# A helical minibinder against RNA 2',3'-cyclic phosphodiesterase

The target was an RNA 2',3'-cyclic phosphodiesterase from Chromatiaceae.

Target sequence: MAERWFFALWPQPALRRALLGRMPGWLPPGARSAHGEDLHLTLVFLGALTPPQLDAVGAAAQRVAAPPFELVLDRLGYFARAGAAWCAPQRVPESLLALQLALVEAQRVCGLTQELRPYRPHLTLARRSRAPSASFGAPLRWPVREFVLARSVPGCVPRYRVERRWPLRPGYDVSMPPMR

Its site comprised a helix bearing L97, Q100, L101, V104, E105 and R108, a loop running from L116 to P121, and the nearby R75, Q90 and V92. The binder, 93 residues long, met this surface with its first two helices.

Starting binder: DDDDDDDDDENSREVIKFLEYLLKRLLEQFKAKMEEYAKNKDEFSDEDFKEEMRYSIIYILAILRILRRYRSGGSSFSLSEILRLILDESELR

Predicted structure:
Amino acid sequence: MAERWFFALWPQPALRRALLGRMPGWLPPGARSAHGEDLHLTLVFLGALTPPQLDAVGAAAQRVAAPPFELVLDRLGYFARAGAAWCAPQRVPESLLALQLALVEAQRVCGLTQELRPYRPHLTLARRSRAPSASFGAPLRWPVREFVLARSVPGCVPRYRVERRWPLRPGYDVSMPPMR
Amino acid sequence: DDDDDDDDDENSREVIKFLEYLLKRLLEQFKAKMEEYAKNKDEFSDEDFKEEMRYSIIYILAILRILRRYRSGGSSFSLSEILRLILDESELR
Repeated sequence: MAERWFFALWPQPALRRALLGRMPGWLPPGARSAHGEDLHLTLVFLGALTPPQLDAVGAAAQRVAAPPFELVLDRLGYFARAGAAWCAPQRVPESLLALQLALVEAQRVCGLTQELRPYRPHLTLARRSRAPSASFGAPLRWPVREFVLARSVPGCVPRYRVERRWPLRPGYDVSMPPMR
Repeated sequence: DDDDDDDDDENSREVIKFLEYLLKRLLEQFKAKMEEYAKNKDEFSDEDFKEEMRYSIIYILAILRILRRYRSGGSSFSLSEILRLILDESELR
């Protein structure tokens, strides 16, 4: 079975606990809730990677410079095709999109196959679900300070493994201060 | 001159080329999806379609803002150019 790799944001333990505490009130009966250690927000799917490709993508990720930001989870939603219930930010921060686009560029530089589609940030809460009918309630704030490289392990619970982490940091700006 | 500045300029041009290519692809997909929706309304949930288009617009606008920042030292997209790219031959409701 082939492992699949992806870049993602992984909630801190306090946020993970908050999500888990709310999920029973959000999810319709019969939904297959995600394991708490599997909660995440995907940035870029990479698919199966050879060891040289994994090394290359790690080196490219090391060069990504994007500032930290706050993500606010305040919406519930549903992908009918997938039977997936999720939560997401109503306002998508520019910094999230900049980070995601920087990682898409890293994927391109590594020569990996890309699907160029609009990015839809979401955190999957359950599969085999129907549309949630509850309101989200009070917003959950997510201070984003790092991004990760993770892999899926078919047949396991929890399914995902975080393998590498990178801190967020300010990037080079072509309008840099006039030091010269 | 600074050698780091020369490398940064070349990297910036490559990033700009990539973002422009991505923008073109996303606008083509947006137009095609609008046309598909108009022709096959019974096959789409209006809510799902609106949500899909909303994310497309958000992502396209983010790319345009990033491109503007990269070009701010010498040029920027005009409002007319941005609107033409987004609204050309499509009917958004």

All structures and binding outcomes here are in silico predictions, not measurements. Each design was compared with the template, the best design up to that point.

## The two contact helices

L22->Y + E51->Q + E52->R + A62->S gave a large predicted loss, and no reliable complex was modelled. In the template, binder L22 and A62 had rested on target L116 and L97, while binder E51 formed a salt bridge with target R75. Removing that charge and placing an arginine near target R120 may have made the binder a poor match for this basic patch, though the replacements could not be separated.

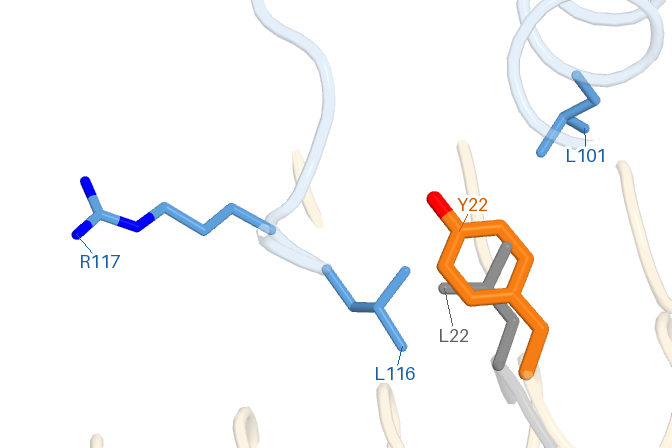
L22->Y laid onto the earlier pose near target L101, L116 and R117, with the old side chain gray, the new one orange and target residues blue. In every panel, a dashed line is a polar contact in that particular model; only those that persist from model to model count as bonds in the text.

With F18->A + L19->F + E51->P + I63->V, predicted affinity fell sharply and the binding mode became uncertain. Binder F18 had covered target V104, E105 and R108, and binder I63 had touched target L101; both side chains shrank. Proline at 51 removed the acid and could also have distorted helix 2.

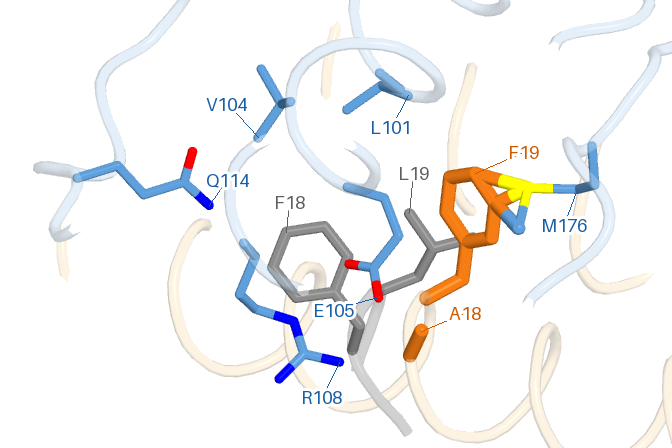
F18->A + L19->F near target V104, E105 and R108.

F18->N + L22->W + Y55->W + Y70->P was much less likely to bind, by the model, which found no dependable placement. Binder Y55 had hydrogen-bonded to target R75 and lain against target R120 and P121. Tryptophan is larger and lacks the hydroxyl, but the changes on helix 1 or the new proline were equally possible causes.

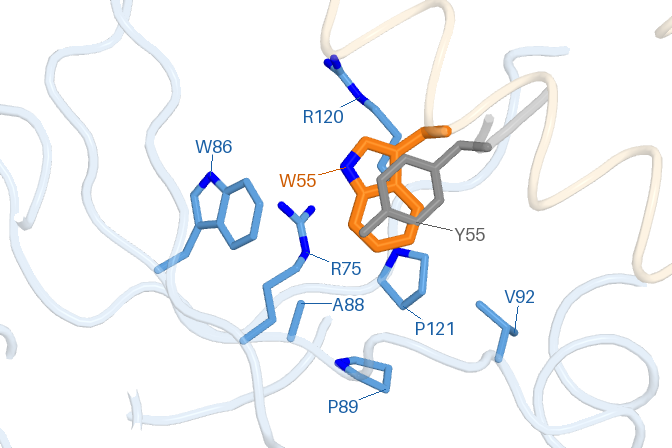
Y55->W among target R75, R120 and P121.

## Helix 2 opposite target Q100 and R75

D2->L + S12->T + E51->L + Y59->F was predicted to weaken binding greatly, leaving the pose unresolved. Binder Y59 had sat among target L101, P118 and Y119 and hydrogen-bonded to target Q100. Phenylalanine kept the ring but could not make that bond, and leucine at 51 could not form the salt bridge. Binder positions 2 and 12 had no lasting contacts.

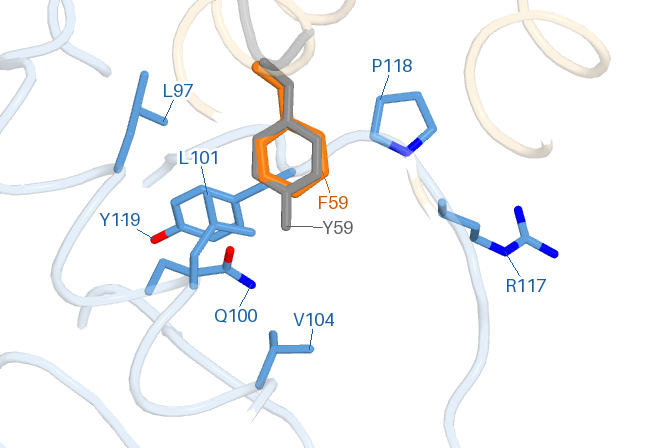
Y59->F near target Q100, L101, P118 and Y119.

E51->Y, on its own, was predicted to be very harmful, and again no trustworthy complex emerged. A bulky neutral ring had replaced the carboxylate paired with target R75. This isolated binder position 51 as sensitive and suggested that the charge pair helped anchor helix 2, although crowding may have contributed.

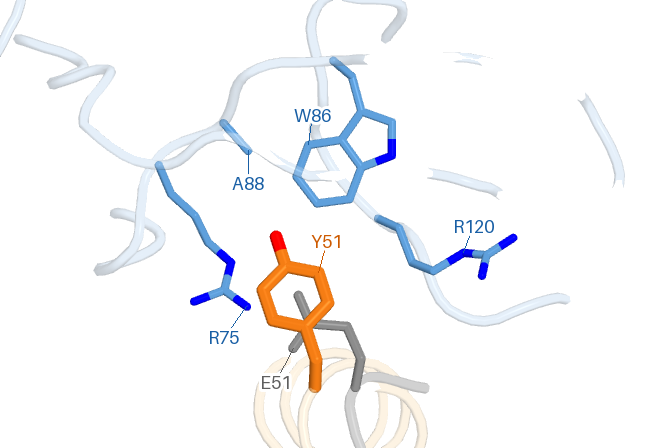
E51->Y beside target R75, W86 and R120.

Q29->N + Y55->W + S56->R + R65->H brought a steep predicted loss and no clear pose, even with binder E51 intact. Asparagine may have been too short for the hydrogen bond that binder Q29 made to the backbone of target L116. Small binder S56 had fitted against target P118, where arginine, beside an enlarged residue 55, might not have found room.

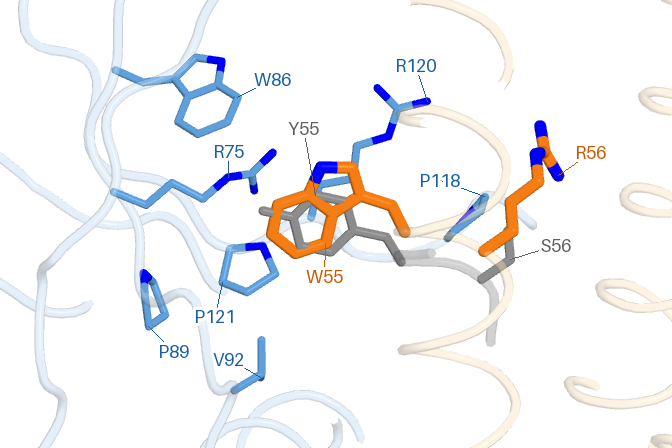
Y55->W + S56->R near target R75, P118, R120 and P121.

## Around target L101 and L116

L22->M was predicted to strengthen binding. Leucine had packed against target L116; methionine kept that contact and also reached target L101 and V104. The binder shifted, bringing its F18 onto target Q114 and its R25 onto target L116. The longer, unbranched side chain probably bridged the target's helix and loop better. This design became the template.

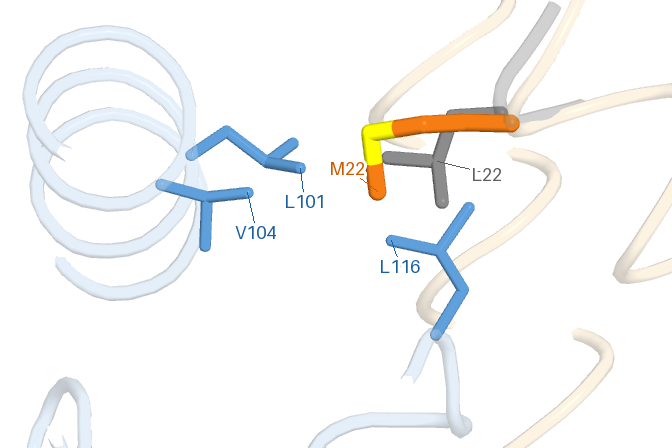
L22->M among target L101, V104 and L116.

For F18->Y + E51->Q + E52->Q + Y55->W, predicted affinity decreased greatly, with no credible docking. Glutamine resembles glutamate in size but is neutral, so the binder lost two negative charges near target R75 and R120. Its Y55 hydroxyl went too, and the effect of the added hydroxyl at 18 could not be judged.

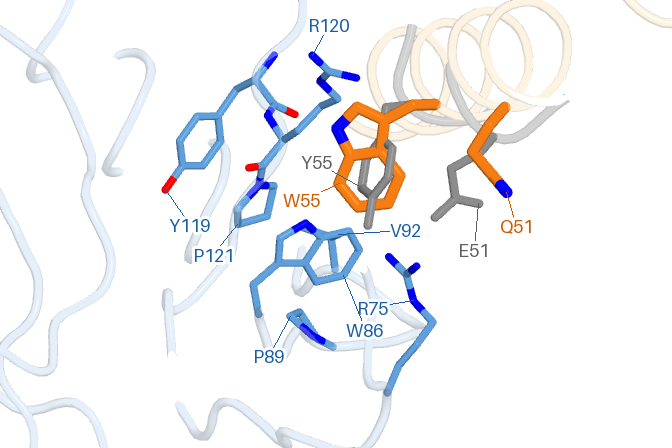
Y55->W + E51->Q near target R75, R120 and P121.

I63->L produced a large predicted loss. Leucine still touched target L101, but the pose moved: binder I66 lost its contact with that residue, while binder E52 came to rest on target R120. Since the two side chains are isomers, the packing here appeared to depend on shape as well as hydrophobicity.

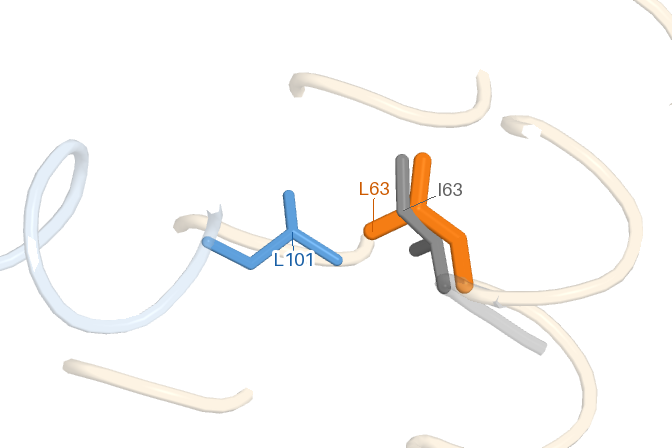
I63->L against target L101.

## The charged and exposed edges

E51->I + E52->L + A62->S + R93->V made binding far less likely, by the model, and the binder could not be placed with confidence. Hydrocarbon side chains replaced the acids near target R75 and R120, while a polar serine replaced the alanine against target L97. Either mismatch could have mattered; binder R93 had made no consistent contact.

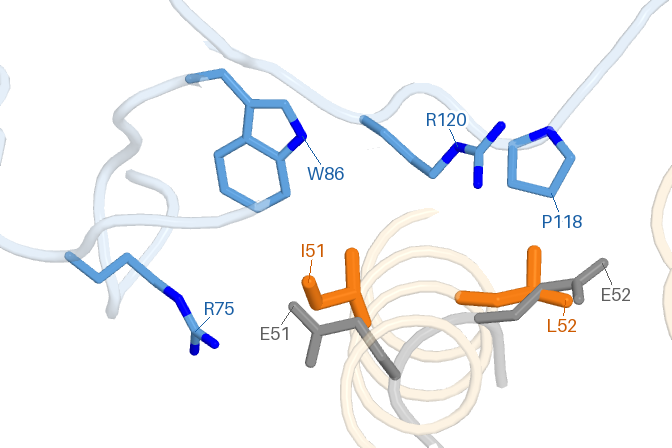
E51->I + E52->L near target R75 and R120.

L19->R + L26->K + E51->D + Y70->F was predicted to be severely harmful and yielded no convincing complex. Aspartate preserved the charge at 51 but may have fallen short of target R75. However, binder L26 had packed on target R117 and P118, and a lysine there could have been repelled, so the need for glutamate's length remained unproven.

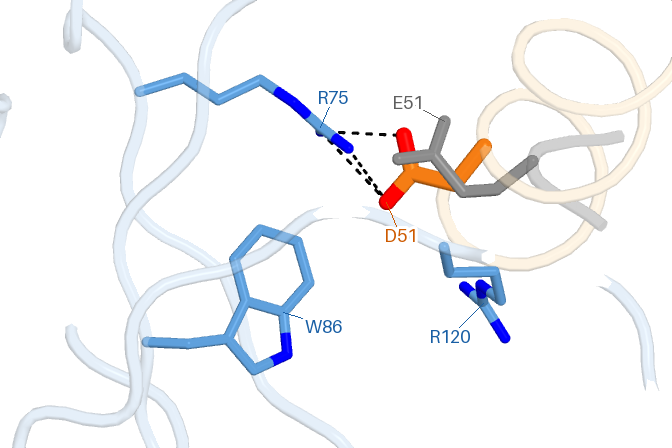
E51->D near target R75, W86 and R120.

I58->D was predicted to be harmless. The isoleucine had leaned on target V92, whereas aspartate only grazed target L97. Binder E51 gained a salt bridge with target R120, which may have offset the lost packing. The template was retained.

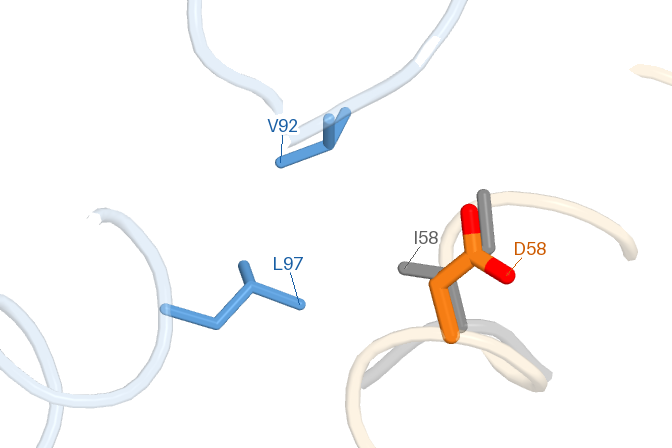
I58->D near target V92 and L97.

E14->K + K41->P + D48->E + S75->V left predicted affinity essentially unchanged. The pose shifted and binder E48 formed a salt bridge with target R120, without net benefit. Binder residue 14 only brushed target R108 with either charge, and the binder's loop positions 41 and 75 made no steady contact. These replacements were not carried forward.

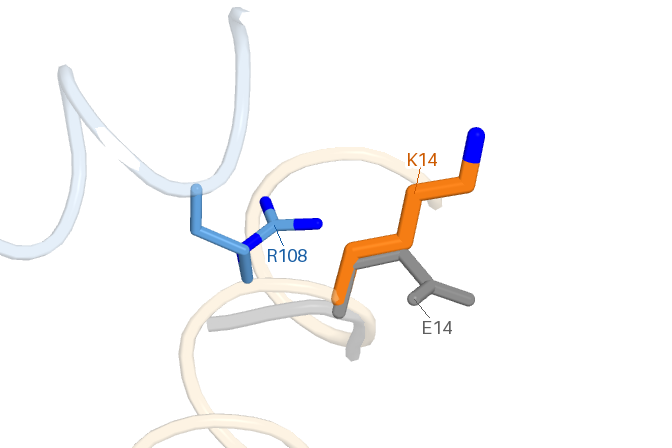
E14->K near target R108.

## Along the target's helix and its flanks

R69->H led to a predicted loss. Neither residue touched the target consistently, so direct contacts did not explain it. The binder did move, and its I66 again came away from target L101, suggesting an indirect effect on the seating of helix 2.

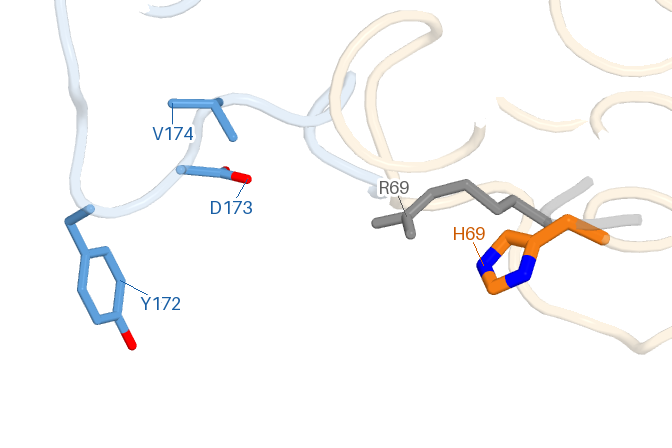
R69->H near target Y172, D173 and V174.

With Q29->W + E51->Q + Y55->I + Y59->Q, the predicted loss was large and no pose was well supported. The replacements altered the binder side chains that had bonded to target R75, Q100 and the L116 backbone. They also removed both tyrosine rings lying along the target's loop, so no single cause could be assigned.

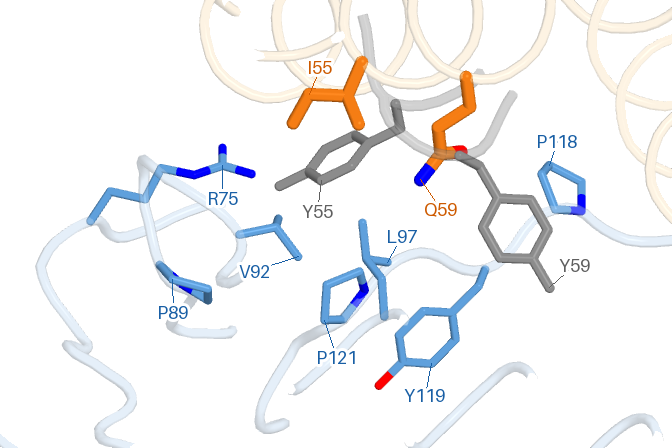
Y59->Q + Y55->I near target R75, P118, Y119 and P121.

E14->K + V15->A + F18->H + D48->E gave a predicted gain. Binder A15 packed on target E105, which valine had only skimmed, while binder H18 kept just target R108 from phenylalanine's broader footprint. Binder L26 gained contact with target L116 as binder Y21 lost it. Binder K14 remained marginal and E48 made no steady contact. Those two had appeared in an earlier neutral design, hinting that the smaller residues at 15 and 18 let helix 1 settle better, though neither was tested alone.

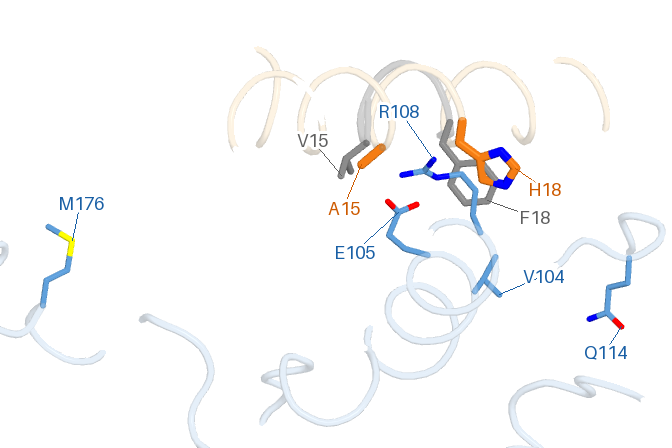
F18->H + V15->A near target V104, E105 and R108.

## What the target wants from a binder

That last design was the best overall, with a confidently predicted interface. It carried E14->K + V15->A + F18->H + L22->M + D48->E.

Final binder: DDDDDDDDDENSRKAIKHLEYMLKRLLEQFKAKMEEYAKNKDEFSDEEFKEEMRYSIIYILAILRILRRYRSGGSSFSLSEILRLILDESELR

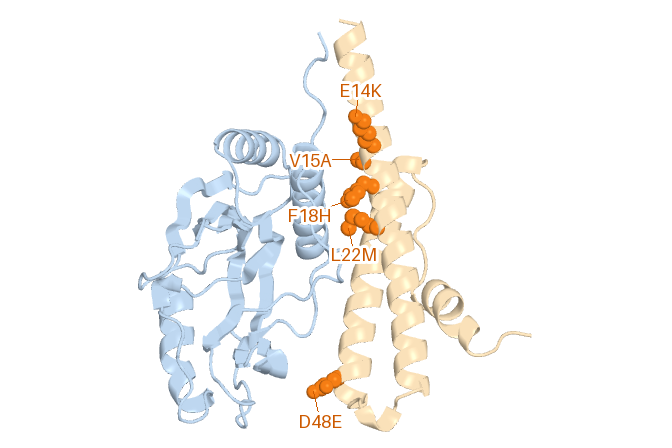
The final complex, with the target pale blue, the binder pale orange and side chains that differ from the start as orange spheres.

The predictions favored glutamate at binder position 51 opposite target R75, flexible methionine at 22 between target V104 and L116, and isoleucine over leucine at 63 against target L101. Arginine was preferred to histidine at 69, despite lacking steady contact. Each preference had support from a single replacement.

Other preferences rested on contacts and combined replacements. Binder Y55 and Y59 supplied rings for the target's loop and hydrogen bonds to target R75 and Q100. Binder L26 and Q29 met that loop around target L116, and small S56 and A62 fitted against target P118 and L97. Alanine at 15 with histidine at 18 suited target E105 and R108, while binder position 58 tolerated an acid.

The predictions argued against giving up binder E51, disturbing the packing of binder I63 and I66 on target L101 and, less certainly, replacing Y55 or Y59. An extra salt bridge to target R120 did not by itself ensure a predicted gain.